# Stepwise mutation of a minibinder against 5-formyltetrahydrofolate cyclo-ligase

The target is 5-formyltetrahydrofolate cyclo-ligase from Eubacteriales, an enzyme of folate metabolism, and the sequence shown may be a single domain of it.

Target sequence: MCTDKKTLRGRYLAERASLSAAEKQAIDRAIAQNILQSEFYQQAECIFCYVSTAEEIDTRMVLENALASGRTVCVPLCGKDGSMTARKITALSELRTGHYGILEPSDTAPEIAPENIDLILAPALSCDRKGYRLGYGGGYYDRFLSRTNAVCAALCASQRMSATLPREVFDRRCHYIITEREVLRTDESR

The site comprises a helical stretch near the target's N-terminus, from K6 to S18, and neighbouring loops that carry E55, Y100, Y136, G137 and G138. The starting design is a 66-residue minibinder that faces this site with its second and fourth helices.

Starting design: MIRFESFDELSKFLPEQVALYEEFFGEPPEVLKALGNSSNPDDRERFQRIGNALFELAIADYLENQ

Structure prediction before any mutation:
């Protein structure tokens, strides 16, 4: 496989934009249920989860459940320097429209140290069965994952699973891939 | 999300990504132009979703080059 990441991102972004609203809603609901029923979610006291855009796998149901159950919930705040920090929220209403219209936590929200996170729910345009993700670029999650021992689960529609994604030296594997059809454990070494 | 009111607006904002439309969406650029110039609500919605996808591609390209 020789297709570069830029070409793959364009392909998957276009495919995602073509999915019907009804199909997306069904996929989103099933993934959320698979997360909520998983042992790694039920045991996690501190969850770091992205705040989904309209096109991403929807994380609102999971975020609301985690907040309602009294867990510590943090969401990403990305800096101009390429950094990503985990910021504690106590309600989705604390999120503000940030750069490019994406919801972000306040820059005064308390930071949660990466080593104190139990579960990371990560976005992906595609995943392979070895646990590698095709993200949006920038390497935010790969760098963040190097600073924590949290369980990492990537959210991906089953039809966007790839046989083998291109990888680079610093790409990090997720421990699980969560699709609408399964919770895939990726515990094979390299 | 950023709203794109017309094909001309989208083309000015994301010229490189609009040039890639046919490659990634599999349709000729005239389709995108027609969607952007349409008053049909379904076409407006499709145009916006395509614009969002092209914008995300631009962001990904920018972040990759940091």
């Amino acid at each position: 496989m020789c297709t570069d990441k830029k070409t793959l991102r364009g392909r998957y972004l276009a495919e995602r934009a073509s999915l019907s609203a009804a199909e997306k809603q069904a996929i989103d609901r099933a993934i959320a249920q698979n997360i909520l029923q998983s042992e790694f979610y039920q045991q996690a006291e501190c969850i770091f989860c992205y705040v989904s855009t309209a096109e991403e796998i929807d994380t609102r149901m999971v975020l609301e459940n985690a907040l309602a159950s009294g867990r510590t919930v943090c969401v990403p705040l990305c800096g101009k320097d390429g950094s990503m920090t985990a910021r504690k929220i106590t309600a989705l209403s604390e999120l503000r429209t940030g750069h490019y219209g994406i919801l972000e936590p306040s820059d005064t929200a308390p930071e949660i140290a990466p080593e104190n996170i139990d579960l990371i729910l990560a976005p992906a345009l595609s995943c392979d069965r070895k646990g590698y993700r095709l993200g949006y670029g920038g390497g935010y999650y790969d760098r963040f994952l190097s600073r924590t021992n949290a369980v990492c689960a990537a959210l991906c529609a089953s039809q966007r699973m790839s046989a083998t994604l291109p990888r680079e030296v610093f790409d990090r594997r997720c421990h699980y891939i969560i699709t609408e059809r399964e919770v895939l454990r990726t515990d094979e070494s390299r | 999300m950023i709203r794109f009111e017309s094909f001309d607006e989208l083309s000015k904002f994301l010229p490189e990504q609009v040039a890639l439309y046919e490659e990634f969406f599999g349709e000729p650029p005239e389709v995108l132009k027609a969607l952007g110039n349409s008053s049909n609500p379904d076409d407006r919605e499709r145009f916006q979703r395509i614009g969002n996808a092209l914008f995300e591609l631009a962001i990904a390209d920018y972040l990759e080059n940091q």

All structures and binding effects described here are computed, and none has been measured. Each step mutates the template, meaning the best design so far, and is compared with it. Mutated positions always belong to the binder.

## Step 1. Position 49

The first mutation is R to D at position 49, in helix 4. The arginine hydrogen-bonds to the backbone of target R16, A17 and L19, rests against A17 and forms a salt bridge with target E55.

The variant is predicted to bind worse, and the starting design remains the template. The model cannot place it on the target with confidence. Arginine's long, positive side chain suits both exposed carbonyls at a helix end and a nearby carboxylate. Aspartate is short, cannot donate those hydrogen bonds and probably repels E55.

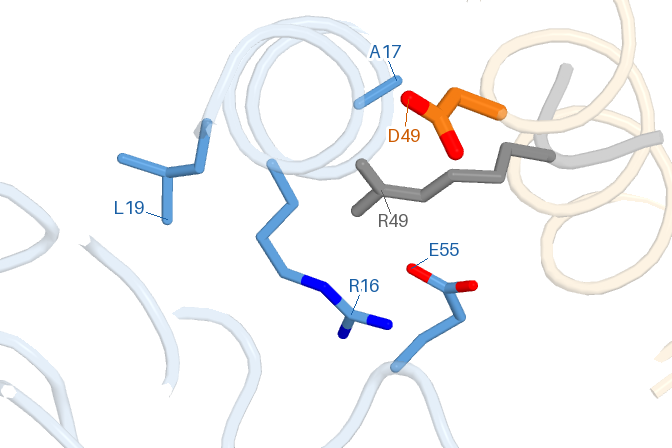
R to D at position 49, with the old side chain in gray, the new one in orange, and target R16, A17, L19 and E55 in blue. Throughout, dashed lines are the polar contacts of just the one model drawn; the description keeps to bonds found in a majority of the models.

## Step 2. Position 53

This step changes A to I at position 53, where the alanine of helix 4 lies against target L13.

The mutation is predicted to be damaging and is dropped. No reliable bound structure emerges. Although a leucine is a natural partner for isoleucine, the two helices may sit too close here to admit a branched side chain.

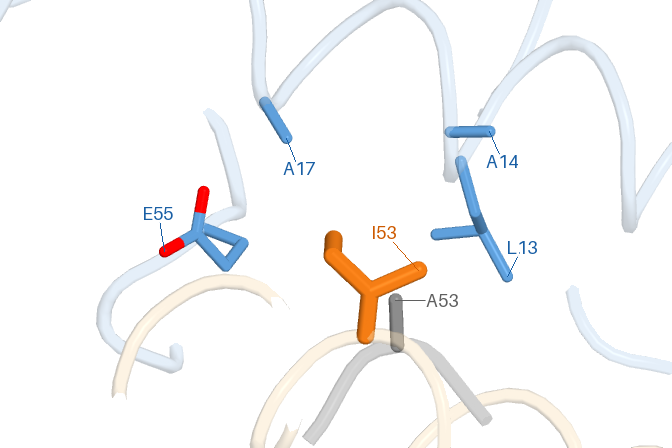
A to I at position 53, shown with target L13, A14, A17 and E55.

## Step 3. Position 63

Near the end of helix 4, the mutation is L to N at position 63. The leucine contacts target Y140.

By the model, this variant is more likely to bind, and it becomes the template. N63 gives up Y140, but hydrogen-bonds to the backbone of target Y136 and lies against G137. Binder E64 also gains a hydrogen bond to the backbone of target G138. A glycine-rich loop leaves its main chain accessible, which plausibly rewards a small amide more than a hydrocarbon side chain.

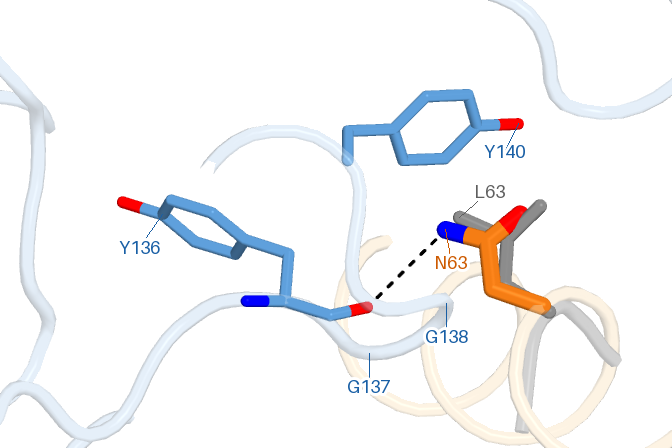
L to N at position 63, shown with target Y136, G137, G138 and Y140.

## Step 4. Position 24

In helix 2, the mutation is F to R at position 24. The phenylalanine ring covers target T7, G10 and R11.

The result is expected to be a much weaker binder, so the template is unchanged. The model finds no dependable arrangement for the complex. Having no side chain, G10 leaves a shallow hollow on the target helix that a flat ring can fill. Arginine probably fills it poorly, while bringing positive charge close to R11.

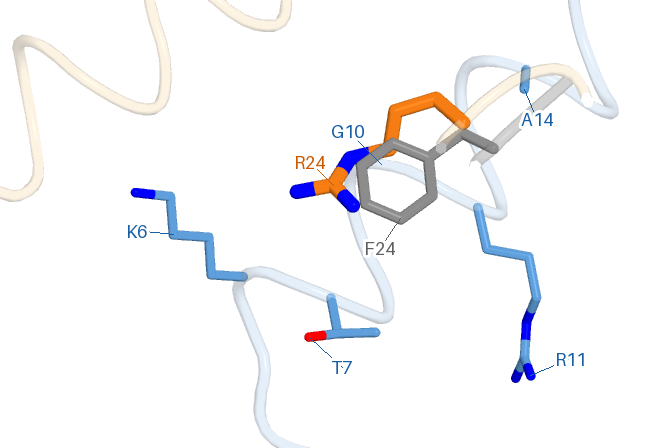
F to R at position 24, shown with target K6, T7, G10, R11 and A14.

## Step 5. Position 63

The next mutation is N to E at position 63. The asparagine hydrogen-bonds to the target's Y136 backbone and touches G137.

Binding is predicted to be far worse, and N63 stays. The variant's position on the target is uncertain. Glutamate is longer, charged and unable to donate a hydrogen bond, so the loop seems to favor a compact, neutral amide over polarity as such.

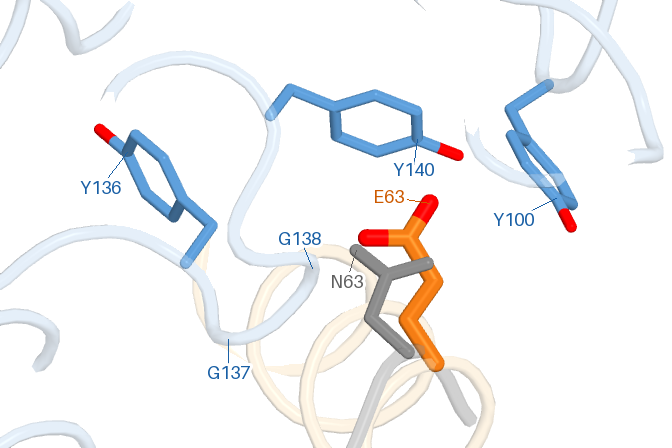
N to E at position 63, shown with target Y100, Y136, G137, G138 and Y140.

## Step 6. Position 25

This step changes F to W at position 25, in helix 2, where the phenylalanine sits against target A14.

The mutation is predicted to be advantageous and is carried forward. W25 has the same partner, A14, while binder E64 loses its contact with target G137 and its hydrogen bond to G138. These contacts do not account for the gain. One possibility is that the broader indole ring covers the small alanine more completely.

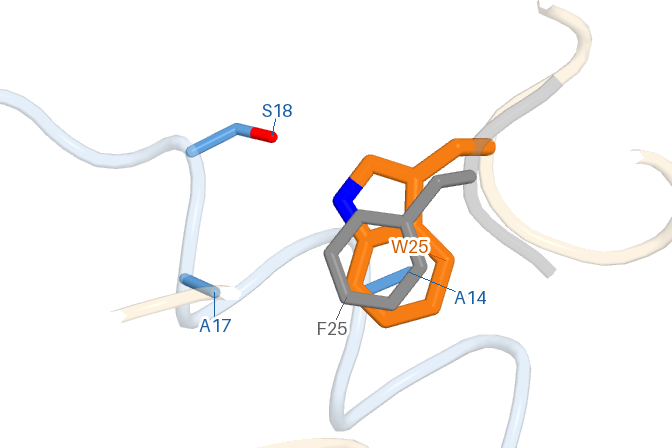
F to W at position 25, shown with target A14, A17 and S18.

## Step 7. Position 60

In helix 4, the mutation is A to E at position 60. The alanine is in contact with target Y136.

The model makes this variant much less likely to bind, and it is set aside. It yields no trustworthy bound structure. Target R9 is nearby and could in principle pair with glutamate, but the space beside Y136 is probably too confined for a longer, charged side chain.

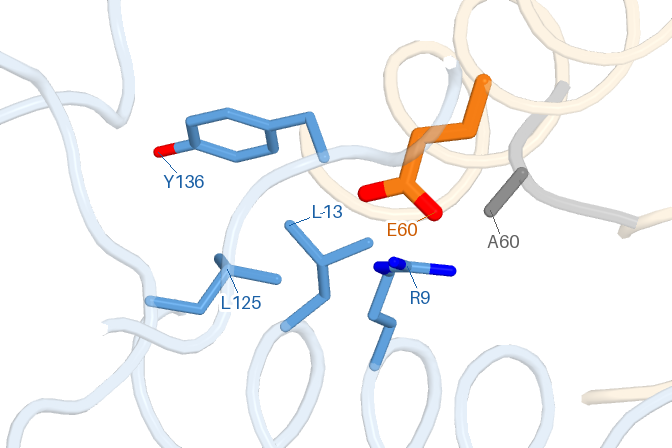
A to E at position 60, shown with target R9, L13, L125 and Y136.

## Step 8. Position 24

Here the mutation is F to M at position 24, replacing the ring that lies across target T7, G10 and R11.

The variant is predicted to bind worse, and F24 is retained. M24 touches target G10 and A14 but loses T7 and R11. Binder E64 recovers its contact with G137 and its hydrogen bond to the G138 backbone, without offsetting the loss. Methionine is hydrophobic, but its narrow, flexible chain apparently cannot cover the patch as a ring does.

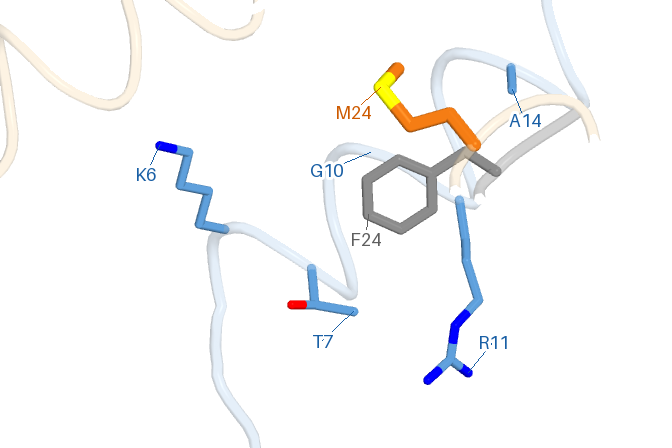
F to M at position 24, shown with target K6, T7, G10, R11 and A14.

## Step 9. Position 53

This step makes the mutation A to Y at position 53, where the alanine's methyl group meets target L13.

The change is predicted to be severely damaging and is not kept. The model cannot settle on a binding mode. Tyrosine is bulkier than the isoleucine of step 2 and the penalty is greater, consistent with a tight gap between the helices.

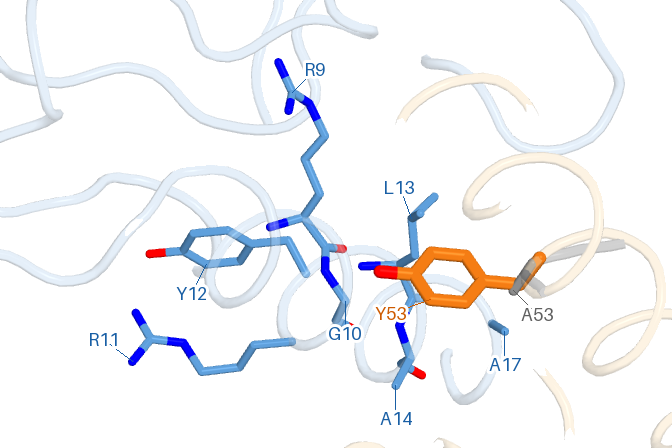
A to Y at position 53, with the variant laid onto the earlier design's pose beside target R9, G10, R11, Y12, L13, A14 and A17.

## Step 10. Position 24

The mutation is F to S at position 24. The template's phenylalanine again contacts target T7, G10 and R11.

A far weaker binder is expected, and the template stands. The variant is not docked with any confidence. Small, polar serine would leave the surface around G10 uncovered. Taken with arginine and methionine, this suggests that the position needs both hydrophobicity and breadth.

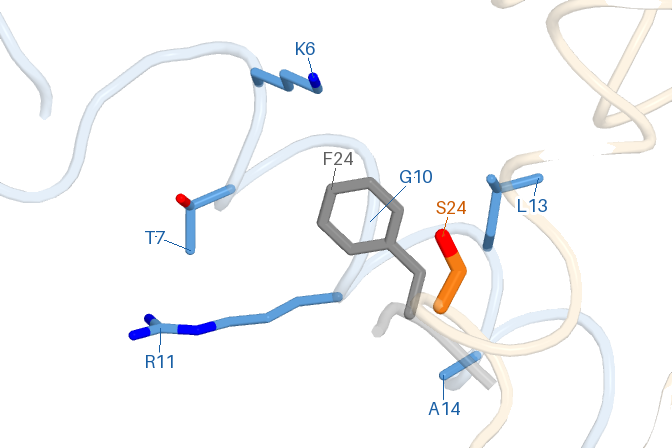
F to S at position 24, shown with target K6, T7, G10, R11, L13 and A14.

## Step 11. Position 57

In the middle of helix 4, the mutation is L to E at position 57. The leucine rests against target L13.

By the model, the variant is less likely to bind, so L57 stays. E57 contacts target K6 and forms a salt bridge with R9, but no longer meets L13. Binder F24 also loses target T7, and binder N63 loses its hydrogen bond to Y136. The new charge pair probably does not repay the lost hydrophobic packing and the disturbance to other contacts.

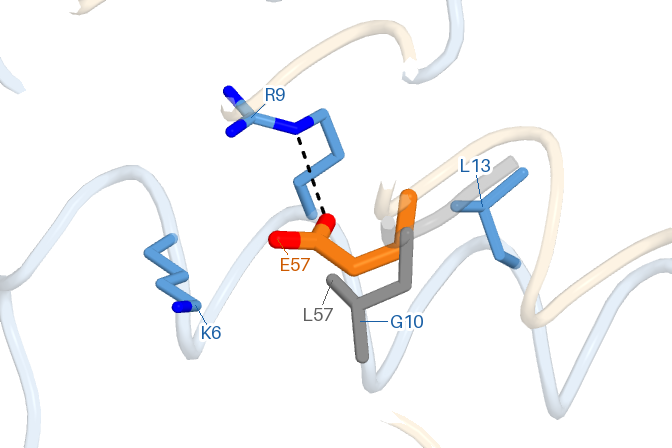
L to E at position 57, shown with target K6, R9, G10 and L13.

## Step 12. Positions 3 and 64

Two mutations are made together: R to F at position 3 and E to D at position 64. R3 lies in a loop and has no persistent target contact, while E64, in helix 4, forms a salt bridge with target R9.

The double variant is predicted to bind better and becomes the template. F3 likewise makes no lasting contact. D64 keeps the R9 salt bridge, touches target G137 and hydrogen-bonds to the G138 backbone. The shorter side chain may hold its carboxylate where it can serve both helix and loop. Neither mutation is tested alone, however, so the gain belongs to the pair.

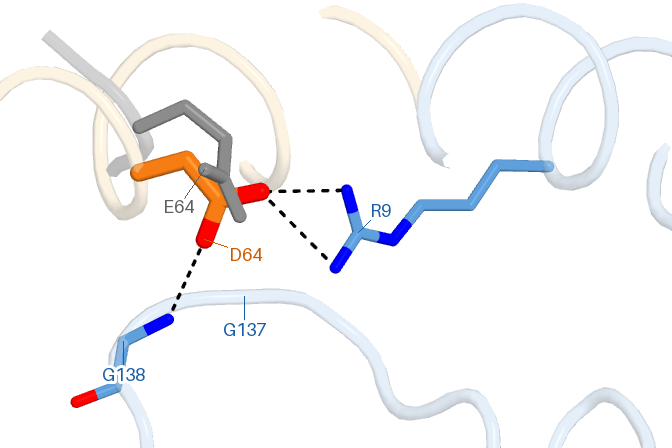
E to D at position 64, shown with target R9, G137 and G138.

## Step 13. Position 57

This step changes L to M at position 57. In the current template the leucine contacts target R9, G10 and L13.

The mutation is predicted to be tolerated, with binding about the same, and the template keeps leucine. M57 retains G10 and L13 but not R9. Together with step 11, this suggests that hydrophobic contact with L13 matters more than the exact shape of the side chain.

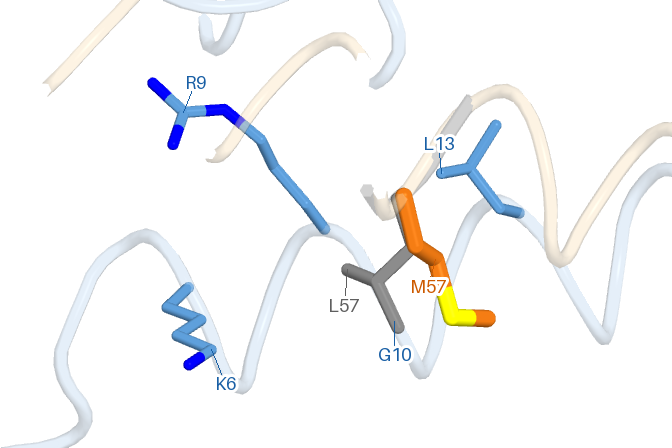
L to M at position 57, shown with target K6, R9, G10 and L13.

## Step 14. Positions 23 and 61

This step combines E to K at position 23 with D to E at position 61. E23, in helix 2, has no consistent target contact. D61, in helix 4, touches target K6, though without the salt bridge it forms in the starting design.

The variant is expected to be a stronger binder, and both mutations are carried forward. K23 only grazes target T7, whereas E61 both lies against K6 and forms a salt bridge with it. Glutamate's extra methylene plausibly supplies the reach, although the contributions of the two mutations cannot be separated.

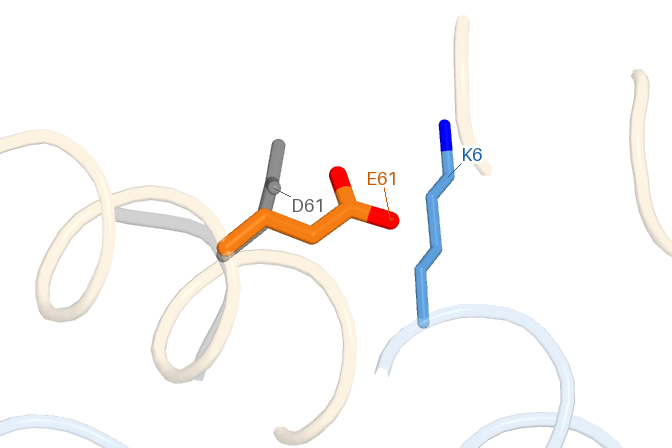
D to E at position 61, shown with target K6.

## Step 15. Position 24

The mutation F to M at position 24 is now made in the updated template, where the phenylalanine still covers target T7, G10 and R11.

This time the variant is predicted to bind far worse, and it is again discarded. M24 touches only G10, without the A14 contact seen in step 8. That reduced coverage may explain the larger penalty, and it shows how a mutation's computed cost can depend on the surrounding design.

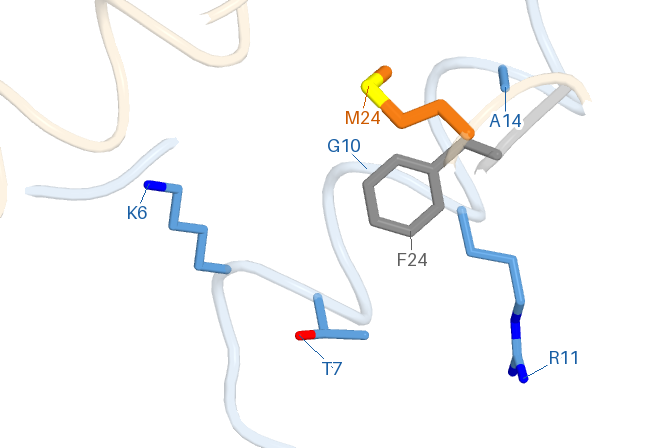
F to M at position 24, shown with target K6, T7, G10, R11 and A14.

## Step 16. Positions 12 and 29

The mutations are K to E at position 12, in helix 1, and P to L at position 29, in helix 3. Neither original residue stays in contact with the target.

The pair is predicted to be highly damaging and is not adopted. The new residues make no sustained target contact either, so the interface offers no explanation. Reversing a charge or removing a proline could alter the binder's own fold, but neither mutation can be singled out.

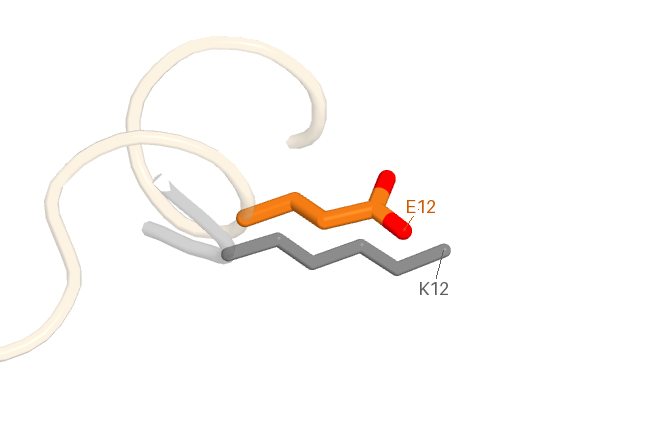
K to E at position 12, with no target residue close enough to be drawn.

## The final design

The best design overall is the template from step 14.

Final design: MIFFESFDELSKFLPEQVALYEKFWGEPPEVLKALGNSSNPDDRERFQRIGNALFELAIAEYNDNQ

It differs from the start by F3, K23, W25, E61, N63 and D64. It is predicted to bind far better than the starting design, and its interface is modelled with confidence.

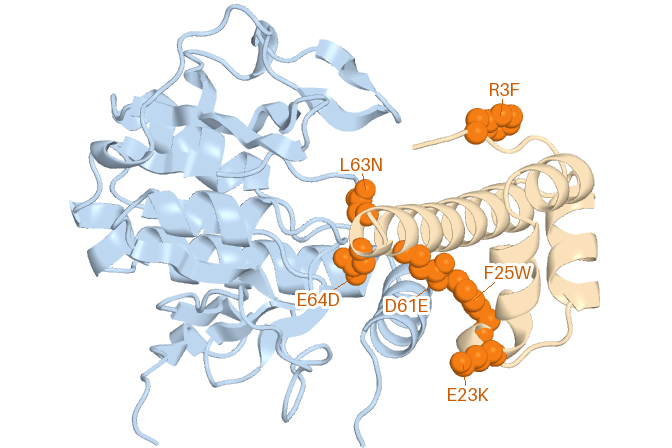
The whole final complex, with the target in pale blue, the binder in pale orange and the side chains that differ from the start as orange spheres.

## What the target favors in a binder

Along the target helix, the predictions favor a hydrophobic core. Binder position 24 calls for a broad ring, phenylalanine, over T7, G10 and R11, and position 25 prefers tryptophan against A14. Leucine or methionine at position 57 covers target L13. Alanine is favored at positions 53 and 60, where the binder approaches target L13 and Y136 closely.

Around this core, the predictions favor matched charges. Binder R49 engages the backbone at the end of the target helix as well as target E55. Binder E61 and D64 pair with target K6 and R9, though each arrives alongside another mutation. At the glycine-rich loop, a compact, neutral asparagine suits position 63, which in the final model touches G137 but no longer hydrogen-bonds to Y136. Other contacts are present but untested: binder E56 pairs with target R16, and binder M1, I2, F55 and I59 gather around target Y100.

The predictions argue against bulk at position 53, non-aromatic replacements at 24 and aspartate at 49. They also disfavor glutamate at 57, 60 and 63, even though the target helix is rich in positive charge. Positions away from the interface should not be assumed free to change, as the combined mutations at 12 and 29 illustrate.